Q: A methionine sits in a loop of this otherwise mostly helical site. The target is a Helicobacter ATP-binding protein, possibly one domain of it, and the binder is a 93-residue minibinder.

Target: MFSHKVYLEGCALELRKICDDFAENAMQDDLGQKIRDEVLEDMLKIAHDLENLEQDAQYQRRRIDEQIEEAQSLMKKIDRNFHSQSETDKLMCEAKEQEKEANRRYDEYLKSKDKE

Starting binder: DLERLERERDEAEREAERALAAEPDSPGSRRRRRYRWFFAMLQQAAASLAIALIRLREFAEELGDDDILDEIRRLLRKIIPTRDRARRLAAEI

Here is the predicted structure of the unmutated complex.
Amino acid sequence: MFSHKVYLEGCALELRKICDDFAENAMQDDLGQKIRDEVLEDMLKIAHDLENLEQDAQYQRRRIDEQIEEAQSLMKKIDRNFHSQSETDKLMCEAKEQEKEANRRYDEYLKSKDKE
Amino acid sequence: DLERLERERDEAEREAERALAAEPDSPGSRRRRRYRWFFAMLQQAAASLAIALIRLREFAEELGDDDILDEIRRLLRKIIPTRDRARRLAAEI
Repeated sequence: MFSHKVYLEGCALELRKICDDFAENAMQDDLGQKIRDEVLEDMLKIAHDLENLEQDAQYQRRRIDEQIEEAQSLMKKIDRNFHSQSETDKLMCEAKEQEKEANRRYDEYLKSKDKE
Repeated sequence: DLERLERERDEAEREAERALAAEPDSPGSRRRRRYRWFFAMLQQAAASLAIALIRLREFAEELGDDDILDEIRRLLRKIIPTRDRARRLAAEI
């Protein structure tokens, strides 16, 4: 169902830029320190954990894709074997038809010998 | 709710733009402008992180990976208290 790529890279990067801007330009007063201690560290940790989680999910997706590709390759090998068997069945059917024709001609030969 | 978070993200972006457009008329106004902009950017970031986690959850549900889903739930539970702390600090300016 869901076939879109997961686009999480921008969120963590954007948050780091915001935090870096704050660190470079932030007021060095009590409010600035509270923001760093109570908000920024937690948000950066969430963004870091999100980044790692995205990497784990992408890794698991690649594993599943590889397994699907292997299964598809195996299905192609099975399908080629099935077509080869189908070709063999067709040749056997043609051989049976040739046998029937040969028997019919032999019967006609016998009948024609009897008239003469 | 993904739609609510998208509205919150978009509103925070507009607030950040309004903060940048404001003309300070005093040293106190410049400080308030800087913090107003910064808190708006933090609100935008919090909404964006929540949106990203919800989208990753949809992907993780397709994978069927319970460990990833548990971690997503943990991170979603942390965003709200962090956003609330930022809102409380914003009221001090």

How do they meet?

A: The structures and the scores that judge each swap are computed predictions, with no lab measurement behind them. That methionine is the target's Met27. Binder Tyr35 rests against it and hydrogen-bonds to the target's Asp29, while binder helices 2 and 3 cover a nonpolar strip of the target that includes Ile35, Val39, Met43, Ile46, Leu50 and Leu53.

Q: What do S48A and L56I do to the binder?

A: They are predicted to impair binding. Both lie in helix 2, where position 48 only grazes target Cys11 either way. Leu56 touches the target's Leu8 and Leu53, but isoleucine, which branches nearer the backbone, keeps only Leu8. Its shape may fit less well.

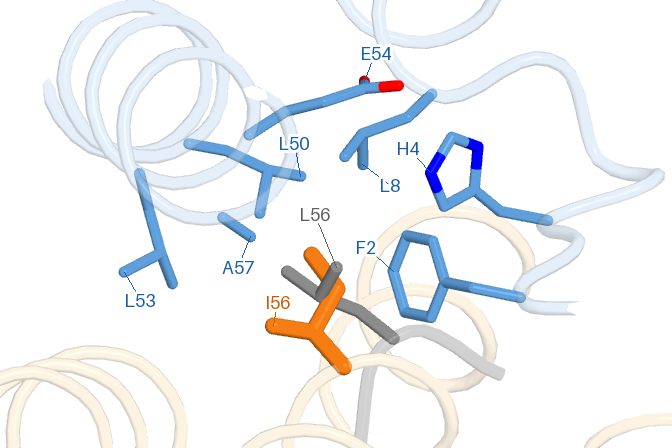
L56I is shown near target Leu8 and Leu53, with the old side chain gray, the new one orange and target residues blue. Each close-up shows one of several predicted models, with close polar atoms joined by dashes; the text counts only contacts that most of the models share.

Q: And Y35H with M41V?

A: The predicted effect is negative. Binder Tyr35 lies against the target's Met27, Leu31, Gly32 and Ile35, hydrogen-bonding to its Asp29 and Gly32 backbone. The smaller histidine retains only Met27. Position 41 still touches target Ile18, so losing the tyrosine seems the likelier cause.

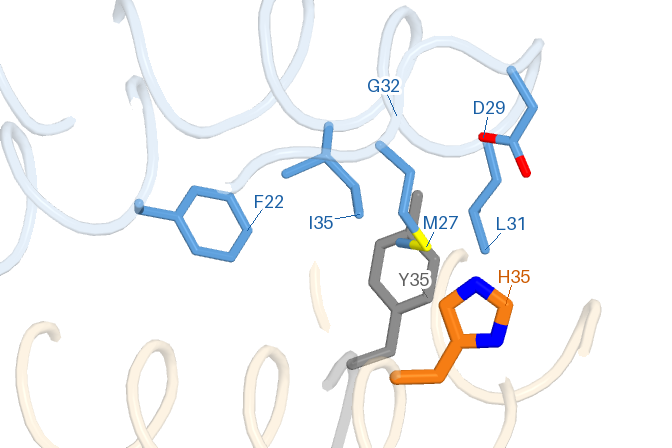
Y35H is shown with target Met27, Asp29 and Gly32.

Q: What about Y35V, L49M and E71N?

A: This design is inferior by the score to the start, still the running best. Valine keeps only target Met27. Binder Met49 trades the target's Ala47 for its Leu15, Met43, Ile46 and Leu50, and Asn71 in helix 3 removes a negative charge near target Asp49. Those apparent gains may not repay the tyrosine's lost contacts.

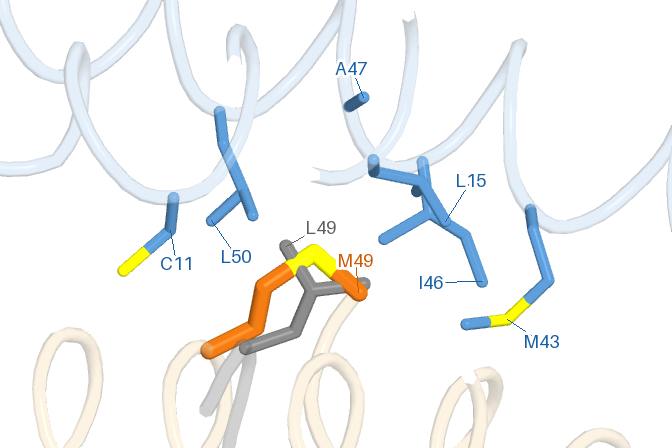
L49M is shown among target Leu15, Met43, Ile46 and Leu50.

Q: How do R85W and L89M fare?

A: They are predicted to be neutral and are not kept. In helix 3, tryptophan gives up arginine's salt bridge to target Asp42 and hydrogen bond to the target's Glu38 backbone, settling against its Val39. Methionine loses leucine's hold on target Leu31, Lys34 and Ile35. The contacts don't explain why this costs so little.

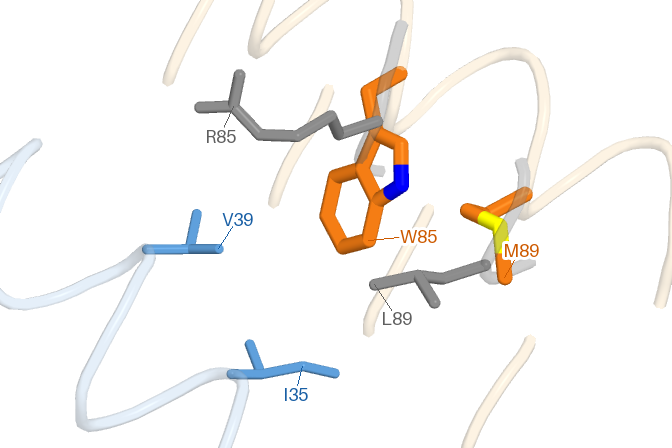
R85W and L89M are shown near target Ile35 and Val39, with the old binder laid onto the new pose.

Q: What happens with L56R and E62F?

A: The pair is predicted to be deleterious. Arginine keeps target Leu8 and exchanges the target's Leu53 for His4, bringing a charge to a spot that probably prefers nonpolar packing. Binder position 62 makes no lasting contact before or after.

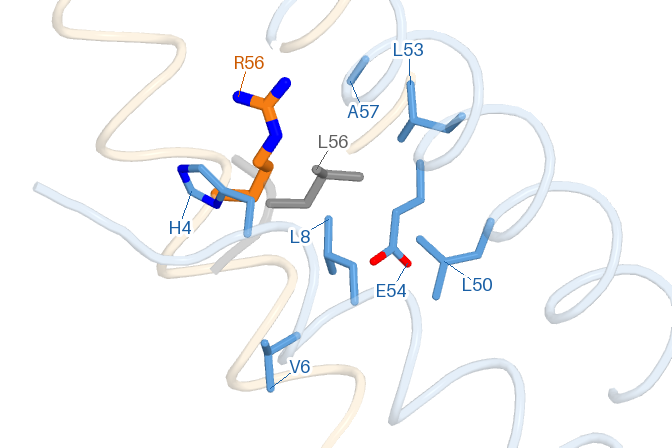
L56R is shown with target His4, Leu8 and Leu53.

Q: And A46L, L49W and E92Y?

A: Their predicted effect is negative. Binder Trp49 spreads beyond target Ala47 to Cys11, Leu15, Met43 and Ile46, but the binder's Ile79 and Thr82 lose their packing, perhaps because the bulky ring pushes helix 3 away. Binder Leu46 finds no steady partner, and Tyr92 trades a salt bridge with target Lys34 for contact with its Leu31.

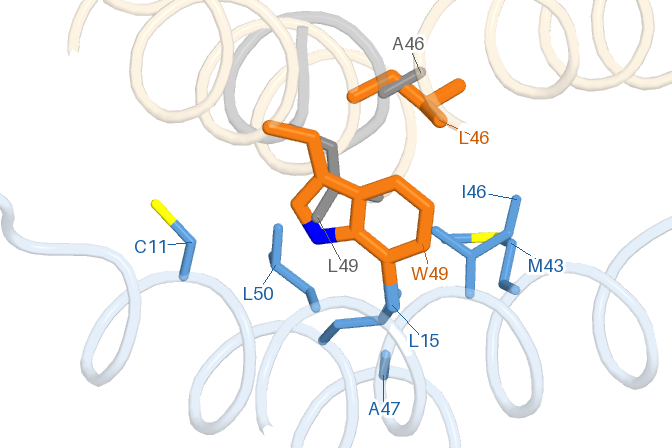
L49W and A46L are shown near target Cys11, Met43 and Ile46.

Q: What comes of E71H with I72F?

A: They are predicted to impair binding severely. Both original helix 3 residues touch target Leu53. Phenylalanine might crowd that spot, but the new complex is too uncertain for its contacts to be read.

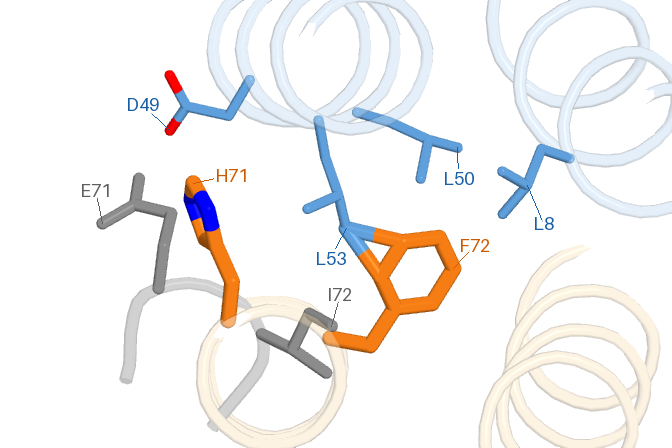
E71H and I72F are shown with target Asp49 and Leu53.

Q: How about R34A and S48F?

A: The design is about level by the score, so the start remains the running best. Alanine loses arginine's packing and backbone hydrogen bond at target Asn25, while phenylalanine picks up the target's Phe2, Tyr7 and Cys11. The two may cancel, or neither may matter much.

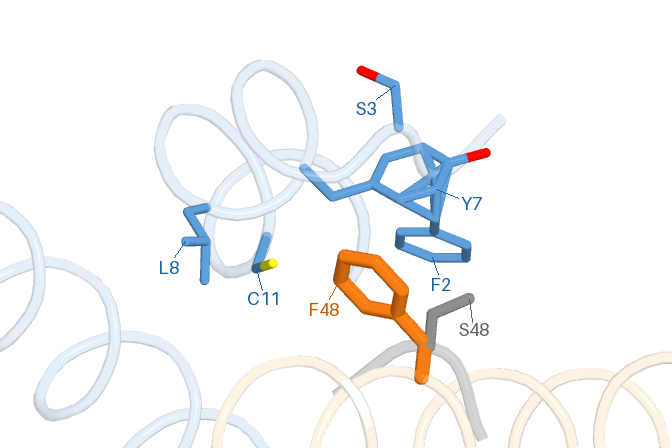
S48F is shown beside target Phe2, Tyr7 and Cys11.

Q: What do Y35R, F39L and L63Q give?

A: An inferior design by the score. Arginine forms a salt bridge with target Asp29, but binder Arg31 loses its own, and the tyrosine's contacts with target Gly32 and Ile35 disappear. Charge pairing may be a poor substitute for the ring. Binder Leu39 still meets target Ile35, while Gln63 lets go of the target's Ala57, Gln60 and Arg61.

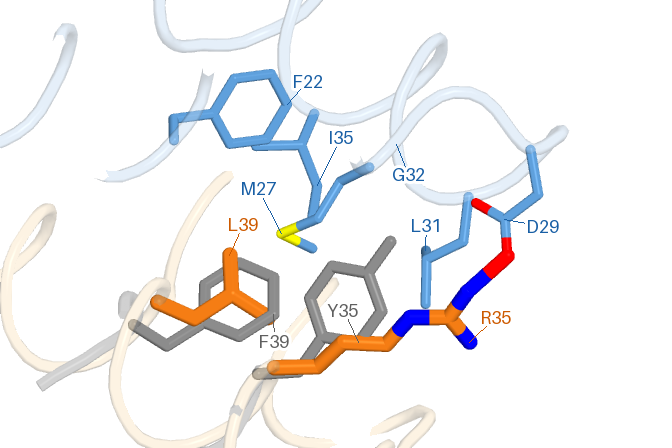
Y35R and F39L are shown with target Met27, Asp29 and Ile35.

Q: And Y35A with E71I?

A: The predicted effect is strongly negative. Alanine removes the ring and hydroxyl that engage the target's loop, and isoleucine removes the charge near target Asp49. The binder can't be placed reliably, so suspicion of the alanine rests on the earlier designs.

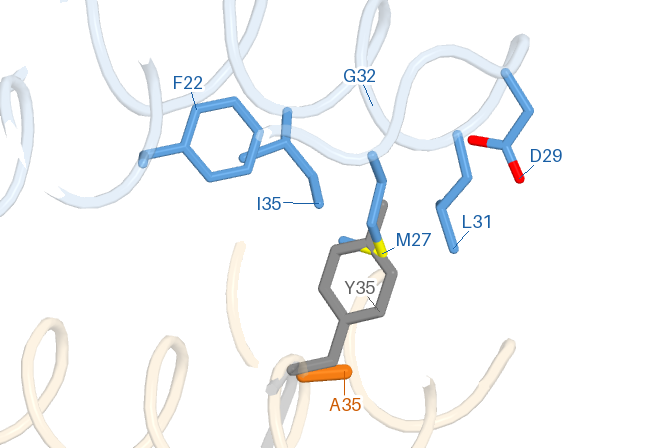
Y35A is shown near target Met27, Asp29 and Leu31.

Q: What about F38Y and T82V?

A: They are predicted to improve binding, and this becomes the running best. Phe38 in helix 2 touches the target's Ile18, Phe22, Ile35 and Leu40. Tyrosine lies against its Asp21, Phe22 and Met27 instead and hydrogen-bonds to Asp21, so a hydroxyl seems to suit this partly polar edge. In helix 3, valine keeps threonine's contacts with target Val39 and Met43, probably matching them better, and adds target Asp42. Neither swap can be credited alone.

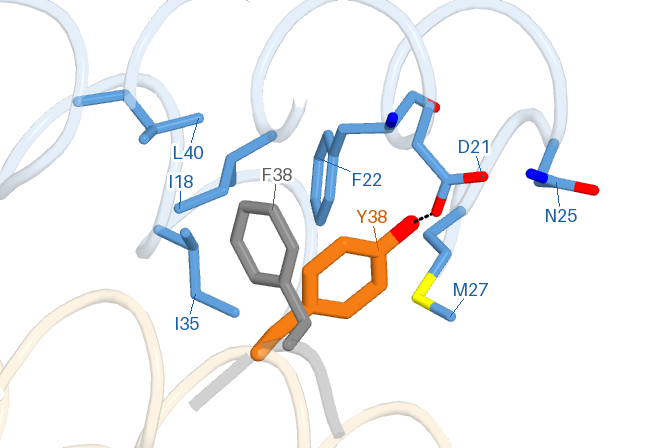
F38Y is shown with target Asp21, Phe22 and Met27.

Q: How do E23D, E61R and L63Q fare?

A: They are predicted to be deleterious against the new running best. Binder positions 23 and 61 have no steady target contact either way. At the end of helix 2, glutamine again leaves the target's Ala57, Gln60 and Arg61 and merely brushes its Ile64. A polar side chain may suit this spot poorly.

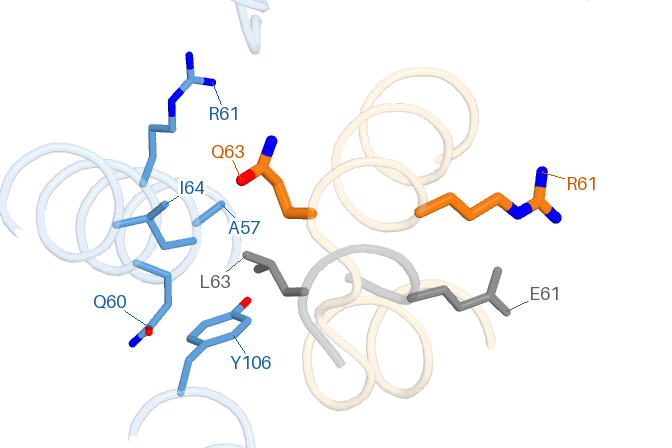
L63Q and E61R are shown with target Ala57, Gln60, Arg61 and Ile64.

Q: And W37Y with L42I?

A: This design is superior by the score, and both swaps carry forward. In helix 2, Tyr37 just grazes target Asp21, whereas tryptophan has no steady contact. Isoleucine covers the target's Val39, Leu40 and Met43, as leucine does. Such similar contacts leave the gain unexplained.

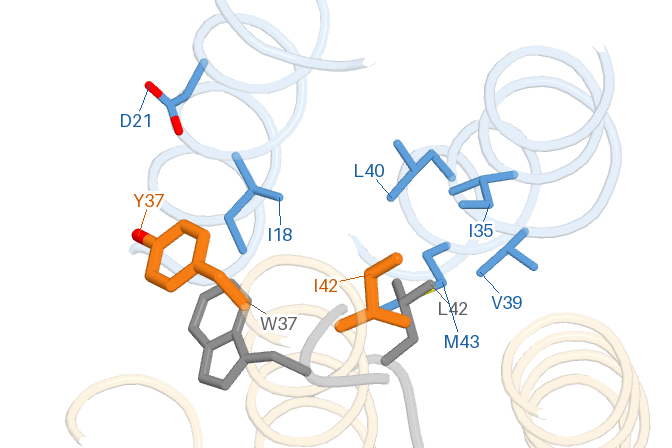
L42I and W37Y are shown near target Asp21, Val39, Leu40 and Met43.

Q: What happens with L53F and L89Q?

A: They are predicted to be highly deleterious. Binder Phe53 keeps target Leu50 and adds its Ile46, while glutamine keeps the target's Leu31 and Lys34 but loses Ile35. Binder Arg74 also loses its salt bridge to target Asp49. Crowding by the ring is possible, but the contacts don't account for so large a drop.

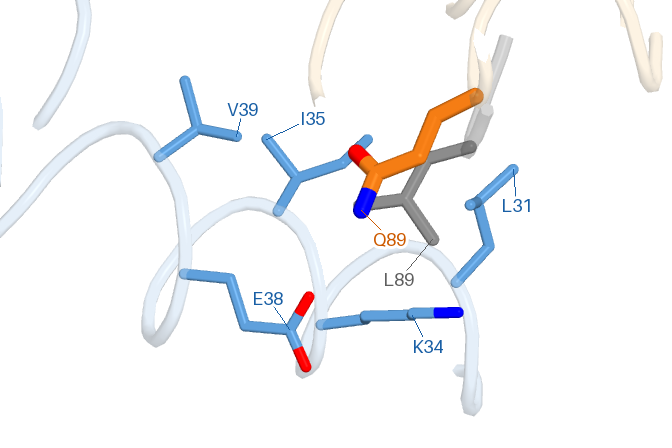
L89Q is shown with target Leu31, Lys34 and Ile35.

Q: How about A50Q, L63V and I68M?

A: The predicted effect is positive, making this the running best. Binder position 50 stays out of steady contact, and valine only skims target Gln60, which leucine presses against. Met68 in helix 3 keeps isoleucine's contacts with target Asp56 and Ala57. Elsewhere, binder Asp65 gains a hydrogen bond to target Gln60, and binder Ala52 meets target Leu50. The smaller valine may let this end settle, though no design isolates it.

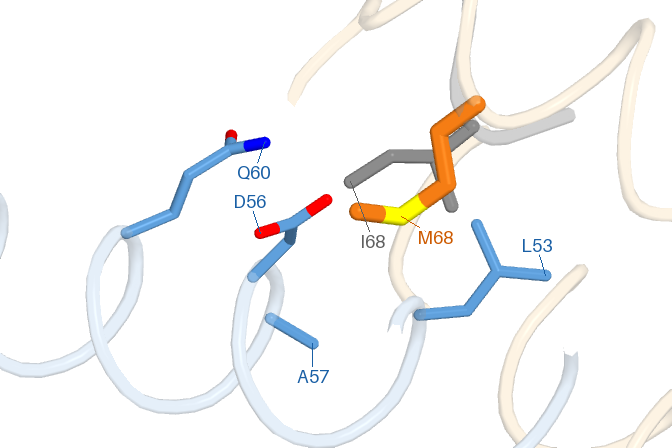
I68M is shown beside target Asp56, Ala57 and Gln60.

Q: And L56F with I79T?

A: Together they are predicted to impair binding. Phenylalanine adds the target's Leu50 and Ala57 to its Leu53 and Glu54, and threonine still touches target Ile46, though with less nonpolar surface. Binder Ile42 loses target Val39 and Met43, so the larger ring may gain locally at the expense of packing farther along.

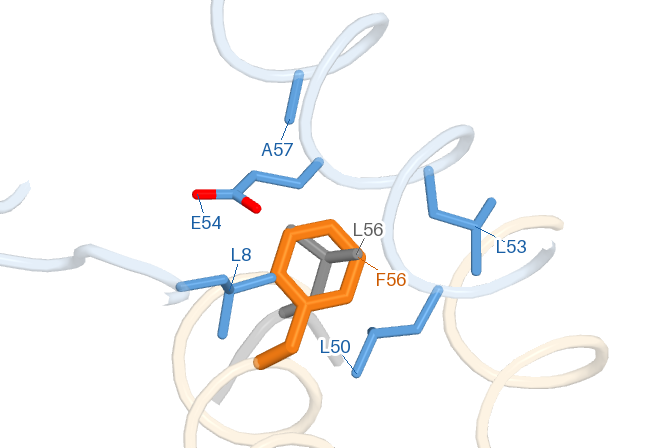
L56F is shown among target Leu50, Leu53, Glu54 and Ala57.

Q: Which design is best overall?

A: The one carrying W37Y, F38Y, L42I, A50Q, L63V, I68M and T82V. It is far superior to the start by the score, and its interface is predicted with confidence.

Final binder: DLERLERERDEAEREAERALAAEPDSPGSRRRRRYRYYFAMIQQAAASLQIALIRLREFAEEVGDDDMLDEIRRLLRKIIPVRDRARRLAAEI

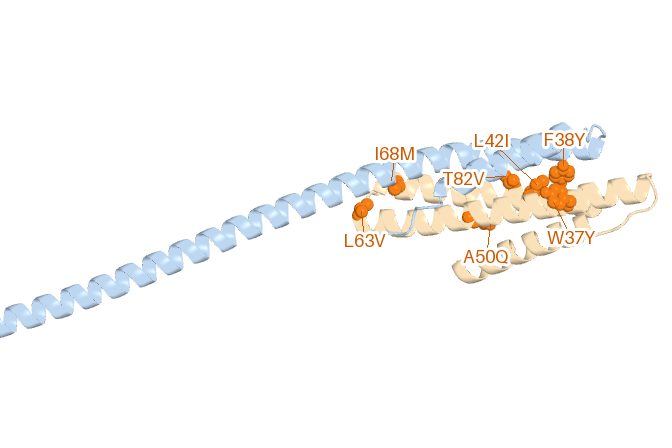
The final complex is shown with the target pale blue, the binder pale orange and side chains that differ from the start as orange spheres.

Q: What does this target want from a binder?

A: Around the target's Met27, the predictions favor rings that both pack and hydrogen-bond: binder Tyr35 bonding to target Asp29 and Gly32, and binder Tyr38 to target Asp21 and Asn25. Along the nonpolar strip, they favor medium-sized aliphatic side chains, as in the binder's Ile42, Leu49, Leu53, Leu56, Leu75, Ile79 and Val82. Near target Gln60, the favored binder combines a small Val63, a hydrogen-bonding Asp65 and a flexible Met68. It also keeps Arg31, Arg74 and Arg85 paired with target Asp29, Asp49 and Asp42, though the last pair appears dispensable.

The predictions disfavor designs that replace binder Tyr35 or Leu56, put glutamine at 63 or 89, or add bulky rings at 49, 53 or 72. Each of those swaps comes with others, so the warning is firmest where the pattern repeats, above all at Tyr35.